Side-chain replacements in a nanobody against the small subunit of bacterial 3-isopropylmalate dehydratase

Target sequence: MKELNPLHPVRGRAWVFGDDVNTDVIHPPSFFSLDREVVKRGLFHEFNPELQPAIVPGDMIIGGRNFGCGSSRETSIQSLLLNRIAAIVAVDFARIFYRSATNNALPCVSFADPADRHRIKAGQRIELDFDTWTLHTDADDHIALEPPGAFVQRIWRAGGLLEILDKREKIGSG

Starting nanobody (VHH) sequence: QVQLQESGGGLVQAGGSLRLSCAASGSISRFIRAGWYRQAPGKQREFVAISTETGSFYAGSVKGRFTISRDNAKNTVYLQMNSLEPEDTAVYYCNVDTEEGEYWGQGTQVTVSA

Co-folded model of the target and the binder:
Amino acid sequence: MKELNPLHPVRGRAWVFGDDVNTDVIHPPSFFSLDREVVKRGLFHEFNPELQPAIVPGDMIIGGRNFGCGSSRETSIQSLLLNRIAAIVAVDFARIFYRSATNNALPCVSFADPADRHRIKAGQRIELDFDTWTLHTDADDHIALEPPGAFVQRIWRAGGLLEILDKREKIGSG
Amino acid sequence: QVQLQESGGGLVQAGGSLRLSCAASGSISRFIRAGWYRQAPGKQREFVAISTETGSFYAGSVKGRFTISRDNAKNTVYLQMNSLEPEDTAVYYCNVDTEEGEYWGQGTQVTVSA
């Protein structure tokens, strides 16, 4: 499977949720494990156990308000990354979730117009363009997204917060 | 070039069954994900079912009535449609994702009479 770069356009299918998708919905405590395969299989398990087996790397999550609310949970971000979710697009995000996702280079992008969340249907093929900040659907919709601030974009381009903090790697030839 | 060919469509009375097939030809990598979509006259194309190596997922309107399956050795995906209703009338399209890209079939008509 092709490795996804969060700053190149990403393509996948949409998995659509409503408001207040909390960290237990994303990853239930019963799937906490040192075994990464167990953590991976737990994605959305209590919500719908058929969902994780149908996800393919590059797929995206569409959410409403307050995505990632509830208790802070490392495995919710870890499980999303292990399943190779390319991005989450929602109306807005809980601040701790947003920070944790950003620090791990999982893009979380808001709709410029909250009502546009309803223009995306489950299973629809979508493409997120990080240069134009648009979401394109296979029904030829072009949906505007809210560009994040420059520092967040730098973290995403670097592959995470730790990559920015290592100034030697940033300066070196690679 | 890869071509997808659907077959198995036709006219059926409500309550009946049909089995759709979608066979890939040409030089194609294995299916990462295969699926079925449908489009009724005047409506947008809508998701019906998808299958991966690890599972299947269905639109709510067809869950329990339709079953997607695949034969990887033959690069073929199937849709078993039971308990058909007039609302299932549509052109059904096969779609596959591979390492090389996404491919669509040309569609097969399913018509369910009352």

Residues are numbered sequentially along each chain, not by an antibody scheme. All structures and binding effects here were predicted by computation, not measured in a laboratory.

The site on the target combined strand residues, including Arg13, Trp15, Gly123 and Arg125, with a helix and loop running from Glu50 to Asp59. In the starting complex, the binder's CDR3 faced the target arginines, CDR2 lay against Trp15 and the helix, and CDR1 reached Arg13, Ala54, Val56 and Asp59. Binder framework residues Tyr37 and Phe47 met target Gly123. This design was the first baseline.

Step 1. Phe57→Leu replaced a CDR2 ring that rested against target Trp15, Glu50, Leu51 and Ala54. Scoring the replacement suggested better binding, and it entered the baseline. Leu57 kept the same partners, while binder Phe47 gained contact with target Trp15. The smaller aliphatic side chain probably fitted this largely hydrophobic patch more comfortably.

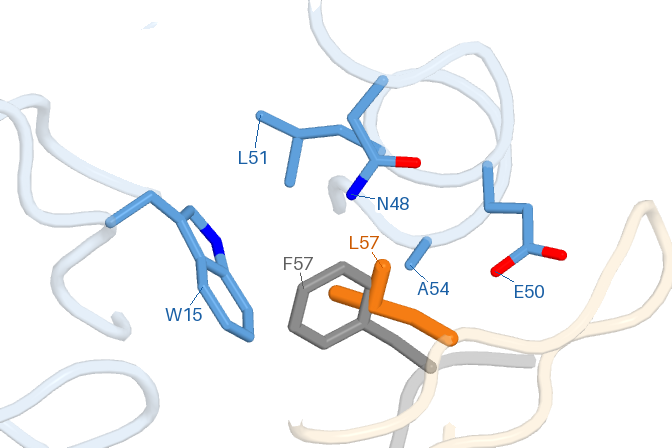
Phe57→Leu, with the old side chain in gray, the new one in orange, and target Trp15, Asn48, Glu50, Leu51 and Ala54 in blue. Only one of the repeated predictions is pictured each time, with dashes for its possible hydrogen bonds; the text follows the consensus of the predictions, so the two can differ.

Step 2. Asp97→Glu lengthened a CDR3 side chain that formed salt bridges with target Arg13 and Arg125. When it was introduced, the modelled complex was tighter, and Glu97 was kept. The bridges persisted, binder Gln44 reached target Ala139, and binder Ile50 regained its starting contact with target Ala54. The extra methylene may have let the charges pair with less strain.

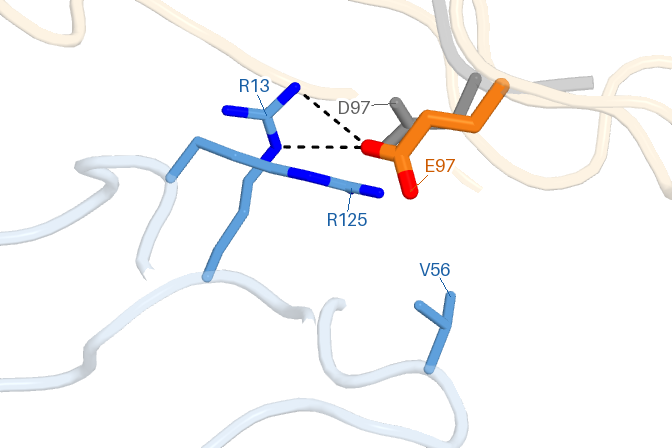
Asp97→Glu beside target Arg13, Val56 and Arg125.

Step 3. The binder was changed by Ser56→Asp, at a CDR2 position that only grazed target Glu50. What followed for predicted binding was a large impairment, so Ser56 stayed. Asp56 was just as peripheral, but the contacts of binder Gln44 with target Ala139 and binder Ile50 with target Ala54 disappeared. Repulsion between the new carboxylate and Glu50 may have shifted the binder.

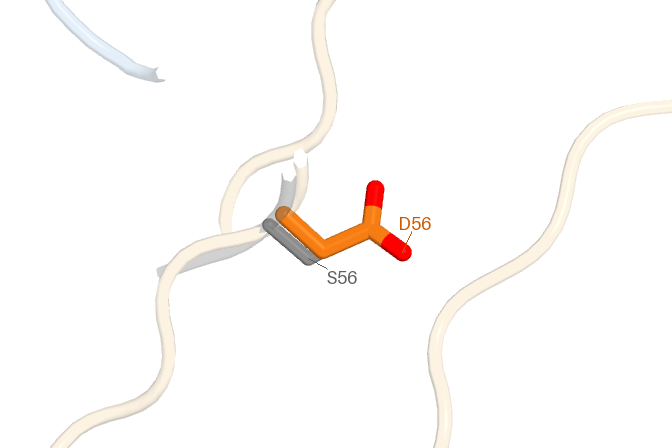
Ser56→Asp, with no target residue near enough to be drawn.

Step 4. Gly55→Glu added a side chain where CDR2 brushed target Pro53. The replacement greatly weakened predicted binding and was dropped. The variant could not be placed reliably on the target. Glycine takes little room and allows backbone angles that other residues resist, and either property might have mattered here.

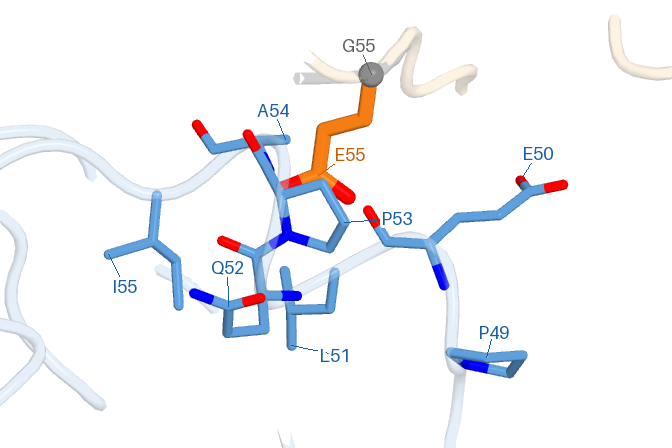
Gly55→Glu overlaid on the baseline pose, beside target Pro49 through Ile55.

Step 5. Glu102→Gln neutralized a CDR3 residue that formed salt bridges with target Arg13 and Arg125 and also leaned on the latter. The computed effect on binding was strongly detrimental, and the baseline stood. No dependable bound arrangement emerged. Since glutamine is nearly the same size as glutamate, the missing charge was the likely cause.

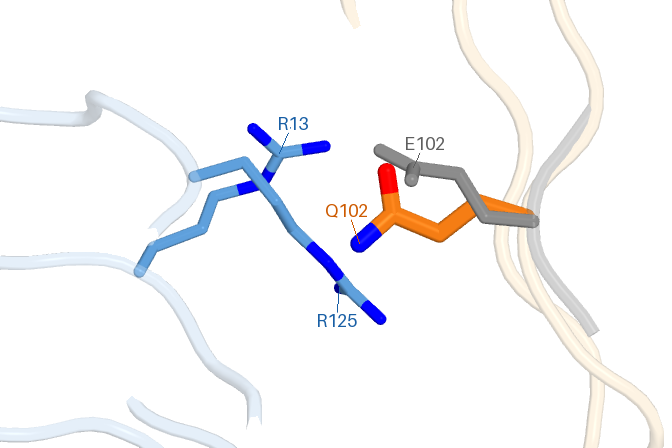
Glu102→Gln overlaid on the baseline pose, with target Arg13 and Arg125.

Step 6. Leu57→Gly removed the CDR2 side chain nestled among target Trp15, Glu50, Leu51 and Ala54. Relative to the baseline, it sharply lowered predicted affinity and was discarded. The binder's position became uncertain. Glycine presumably left the hydrophobic patch uncovered, so shrinking this residue helped only while enough remained to fill the space.

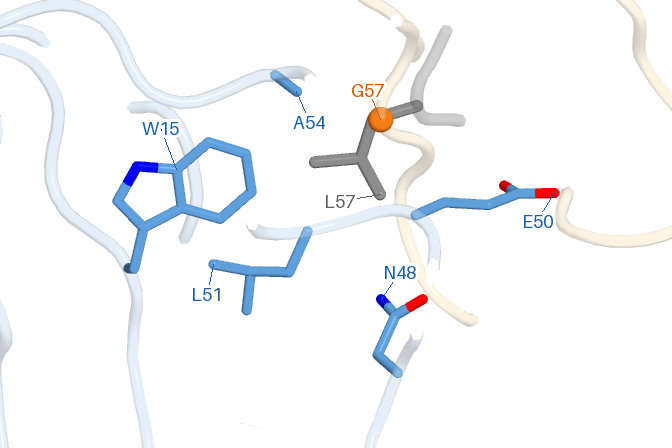
Leu57→Gly among target Trp15, Asn48, Glu50, Leu51 and Ala54.

Step 7. Thr52→Ile altered a CDR2 residue that hydrogen-bonded to the backbone of target Pro53 and sat against Ala54. Scoring suggested much poorer binding, and Thr52 was retained. The model gave no trustworthy complex. Isoleucine is branched like threonine but is larger and has no hydroxyl, so it probably forfeited the hydrogen bond and may have crowded the helix.

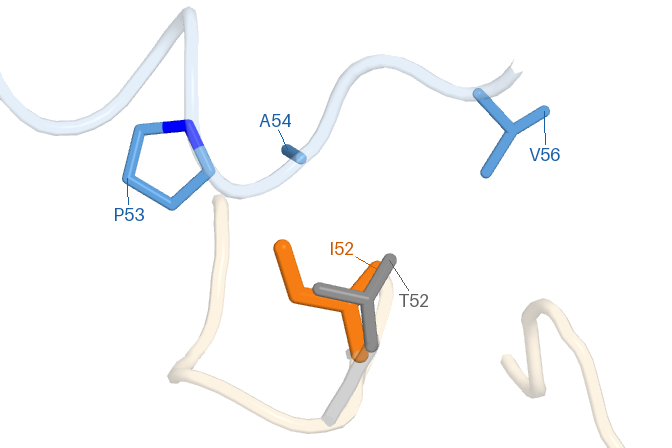
Thr52→Ile superimposed on the baseline pose, near target Pro53, Ala54 and Val56.

Step 8. Tyr58→His changed a CDR2 residue with no consistent target contact. With histidine in place, the complex was predicted to be tighter, and this became the baseline. His58 formed a hydrogen bond to target Glu50 through its own backbone. Tyrosine has the same backbone atoms, so the benefit was probably indirect, perhaps a small repositioning of the chain.

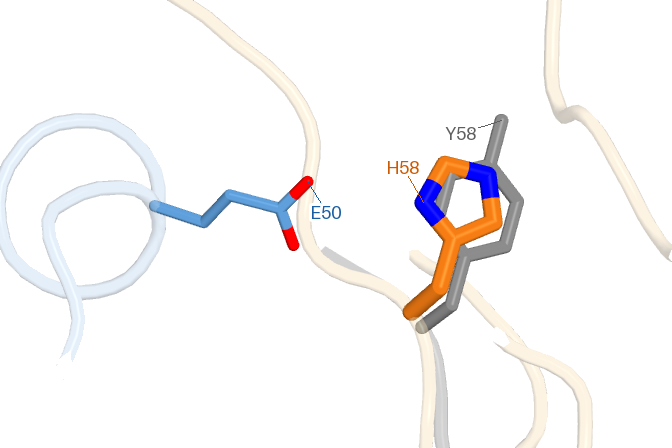
Tyr58→His next to target Glu50.

Step 9. The binder was changed by Gly55→Trp, putting a large ring system where CDR2 skimmed target Pro53. Predicted binding was severely impaired, and Gly55 remained. The variant found no well-defined placement. That an aromatic residue fared like an acidic one pointed to limited space or backbone geometry rather than charge.

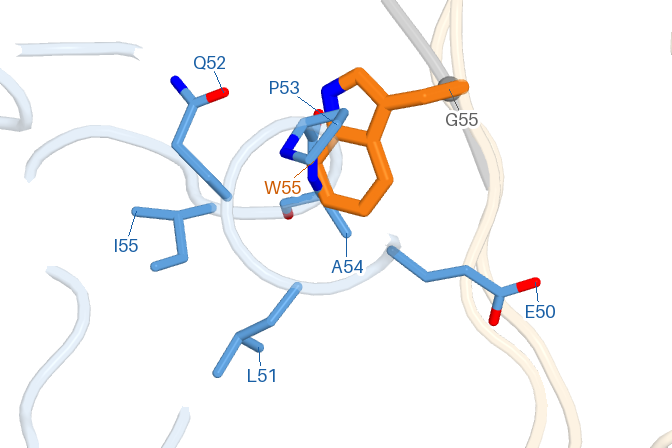
Gly55→Trp overlaid on the baseline pose, beside target Glu50 through Ile55.

Step 10. Phe31→Ile, Thr54→Arg and Asn95→Met were made together. Phe31 in CDR1 had no lasting target contact, Thr54 in CDR2 rested on target Pro53 and hydrogen-bonded to its backbone, and Asn95 in CDR3 hydrogen-bonded to target Arg13. The set improved predicted binding and was carried forward. Ile31 still had no stable partner, Arg54 kept the Pro53 contacts and added a hydrogen bond to the backbone of target Ile55, and Met95 lay against Arg13 instead of bonding to it. Binder Tyr37 settled onto target Gly123, while binder Glu97 lost its bridge to target Arg125. Arginine's reach or methionine's nonpolar packing could have explained the gain, but no replacement was tested alone.

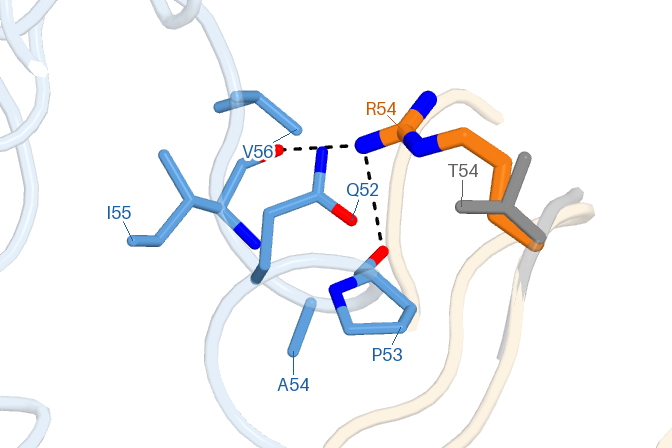
Thr54→Arg alongside target Gln52 through Val56.

Step 11. Glu102→Gly deleted the CDR3 side chain paired with target Arg13 and Arg125. Its effect on modelled binding was highly unfavorable, and it was not adopted. Gly102 made no persistent contact with the target. As with glutamine, loss of the carboxylate seemed responsible, especially now that binder Glu97 no longer bridged to Arg125.

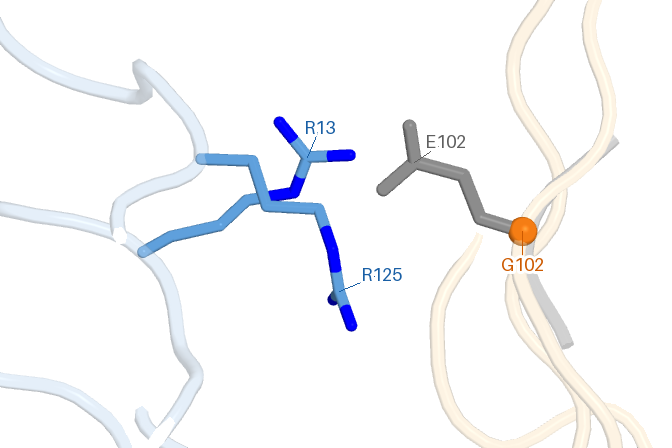
Glu102→Gly facing target Arg13 and Arg125.

Step 12. Ser56→Gly trimmed the CDR2 residue at the fringe of target Glu50. It left predicted affinity at about the baseline level, and Ser56 was kept. Gly56 remained marginal to the interface, and binder His58 gained a hydrogen bond to Glu50 without evident benefit. The serine side chain apparently contributed little, which suggested that aspartate had done harm by what it added.

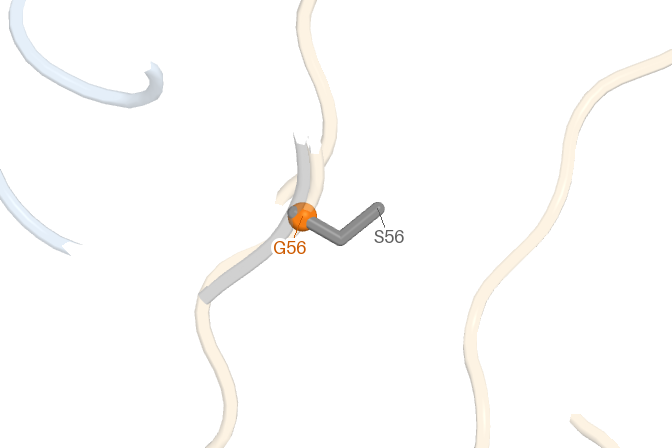
Ser56→Gly, with no target residue within drawing distance.

Step 13. Arg33→Leu replaced a CDR1 residue that lay against target Val56 and the similarly charged Arg13, hydrogen-bonded to the Ala54 backbone and formed a salt bridge with Asp59. Scoring suggested poorer binding, so Arg33 stayed. Leu33 still touched Arg13 and Val56 but lacked the polar interactions. Binder Glu97 recovered its bridge to target Arg125, and binder Met95 lost its packing on Arg13. Arginine's polar bonds seemed to outweigh any cost of the neighboring positive charge.

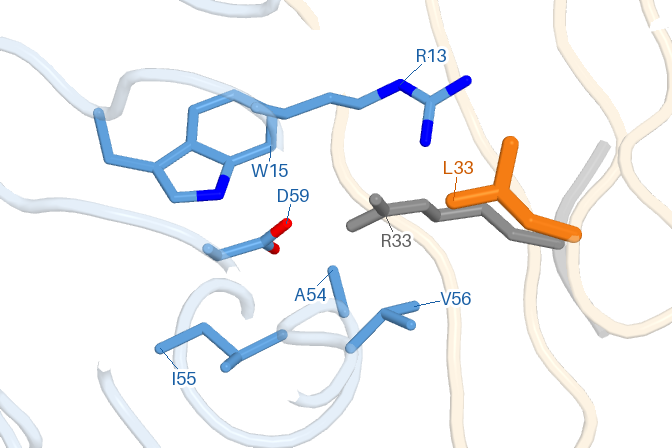
Arg33→Leu with target Arg13, Trp15, Ala54, Ile55, Val56 and Asp59.

Step 14. Thr52→Val, Ser56→His and Glu102→Tyr were combined. In the baseline, Thr52 engaged target Pro53 and Ala54, Ser56 grazed target Glu50, and Glu102 bridged target Arg13 and Arg125. When the set was introduced, the predicted complex was far weaker, and none of it was kept. The binding geometry was unresolved. Loss of the Thr52 hydroxyl and the Glu102 charge were plausible causes, given earlier steps, but the effects could not be separated.

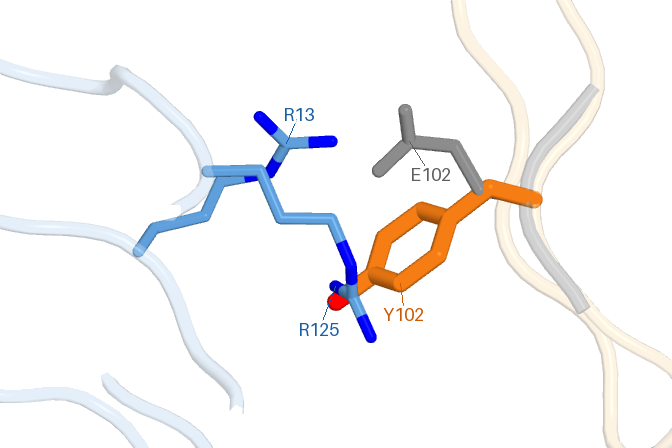
Glu102→Tyr superimposed on the baseline pose, with target Arg13 and Arg125.

Step 15. The binder was changed by Gly55→Tyr, at the light CDR2 contact with target Pro53. A large loss of predicted binding followed, and the baseline held. Tyr55 did pack against Pro53, but binder Thr52 and Arg54 lost their hydrogen bonds to that residue's backbone, and Arg54 no longer rested on it. The added side chain appeared to displace its neighbors, which could also explain the glutamate and tryptophan results.

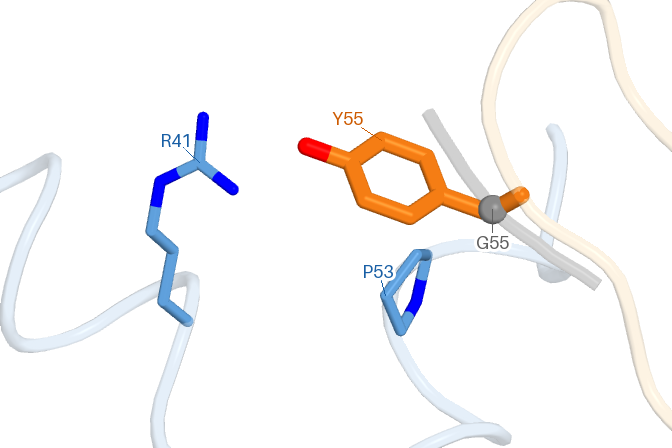
Gly55→Tyr near target Arg41 and Pro53.

Step 16. Ser56→Lys, Leu57→Ile and Glu102→Phe changed, respectively, the binder residues bordering target Glu50, covering the patch around target Trp15, and pairing with target Arg13 and Arg125. Together they greatly weakened computed binding and were set aside. No reliable contacts could be read. Removing the Glu102 carboxylate might have been enough, so the step said little about Lys56 or Ile57 individually.

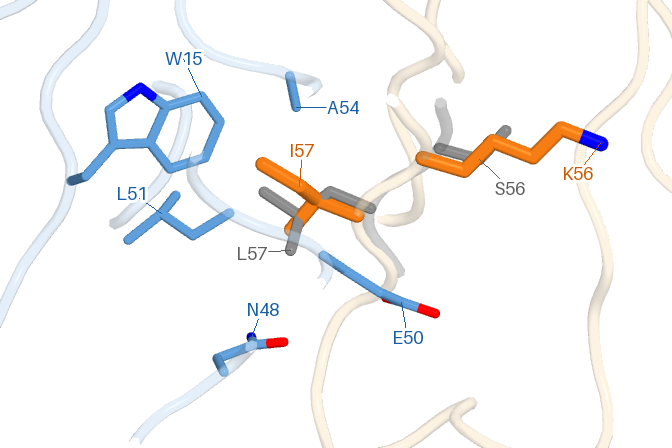
Leu57→Ile and Ser56→Lys overlaid on the baseline pose, with target Trp15, Asn48, Glu50, Leu51 and Ala54.

Step 17. Ile32→Val, Gly55→Trp and Glu97→His altered a residue in each CDR. Ile32 had leaned on target Val56, Gly55 had brushed target Pro53, and Glu97 had paired with target Arg13. Their joint effect on predicted binding was strongly detrimental, leaving the baseline unchanged. The model settled on no clear orientation. Trp55 had been damaging alone and was a likely contributor, though the other replacements may have added to the loss.

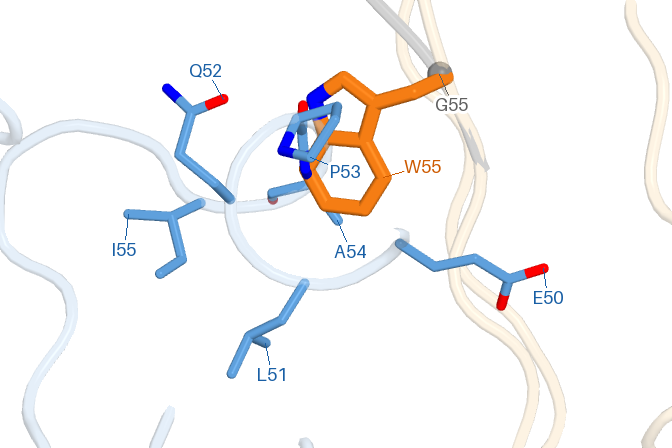
Gly55→Trp superimposed on the baseline pose, along target Glu50 through Ile55.

Step 18. Arg54→Phe replaced the CDR2 residue that lay on target Pro53 and hydrogen-bonded to the backbone of Pro53 and Ile55. Against the baseline, it lowered expected affinity steeply and was rejected. The bound arrangement was too uncertain to interpret. Unlike threonine and arginine, phenylalanine has no side-chain hydrogen-bond donor, which probably suited this exposed backbone poorly.

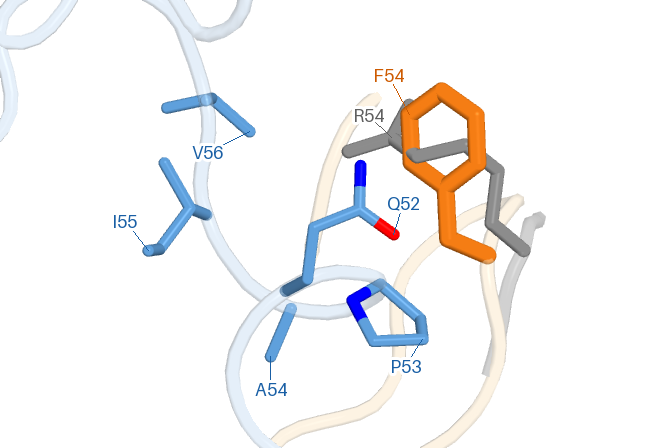
Arg54→Phe overlaid on the baseline pose, beside target Gln52 through Val56.

The best design overall came from step 10 and carried Phe31→Ile, Thr54→Arg, Phe57→Leu, Tyr58→His, Asn95→Met and Asp97→Glu. It was predicted to bind far better than the starting nanobody, with a confidently modelled interface.

Final sequence: QVQLQESGGGLVQAGGSLRLSCAASGSISRIIRAGWYRQAPGKQREFVAISTERGSLHAGSVKGRFTISRDNAKNTVYLQMNSLEPEDTAVYYCMVETEEGEYWGQGTQVTVSA

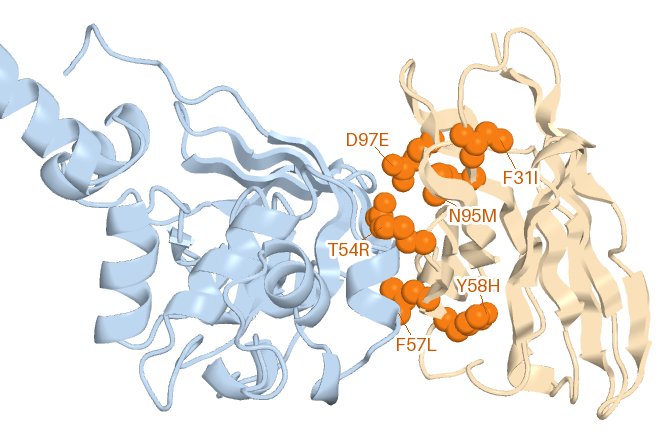
The whole final complex, with the target in pale blue, the binder in pale orange, and side chains that differ from the start as orange spheres.

Taken together, the predictions favored acidic CDR3 residues opposite the target's arginines, with binder Glu102 bridging Arg13 and Arg125 and binder Glu97 pairing with Arg13. Over target Trp15, Leu51 and Ala54, they favored a medium-sized hydrophobic residue at binder position 57, where leucine outdid phenylalanine and glycine. Along the target backbone from Pro53 to Ile55, they favored hydrogen-bond donors at binder positions 33, 52 and 54, with Arg33 also pairing with target Asp59. Histidine was preferred to tyrosine at binder position 58. Binder Ile32, Tyr37, Phe47, Ile50 and Met95 completed the packing, although none was varied alone.

The predictions argued against removing the charge at binder position 102, making positions 33, 52 or 54 nonpolar, or placing aspartate at position 56, where serine or glycine served. They also favored keeping glycine at binder position 55, beside target Pro53, where every larger residue tried brought a large loss in predicted binding.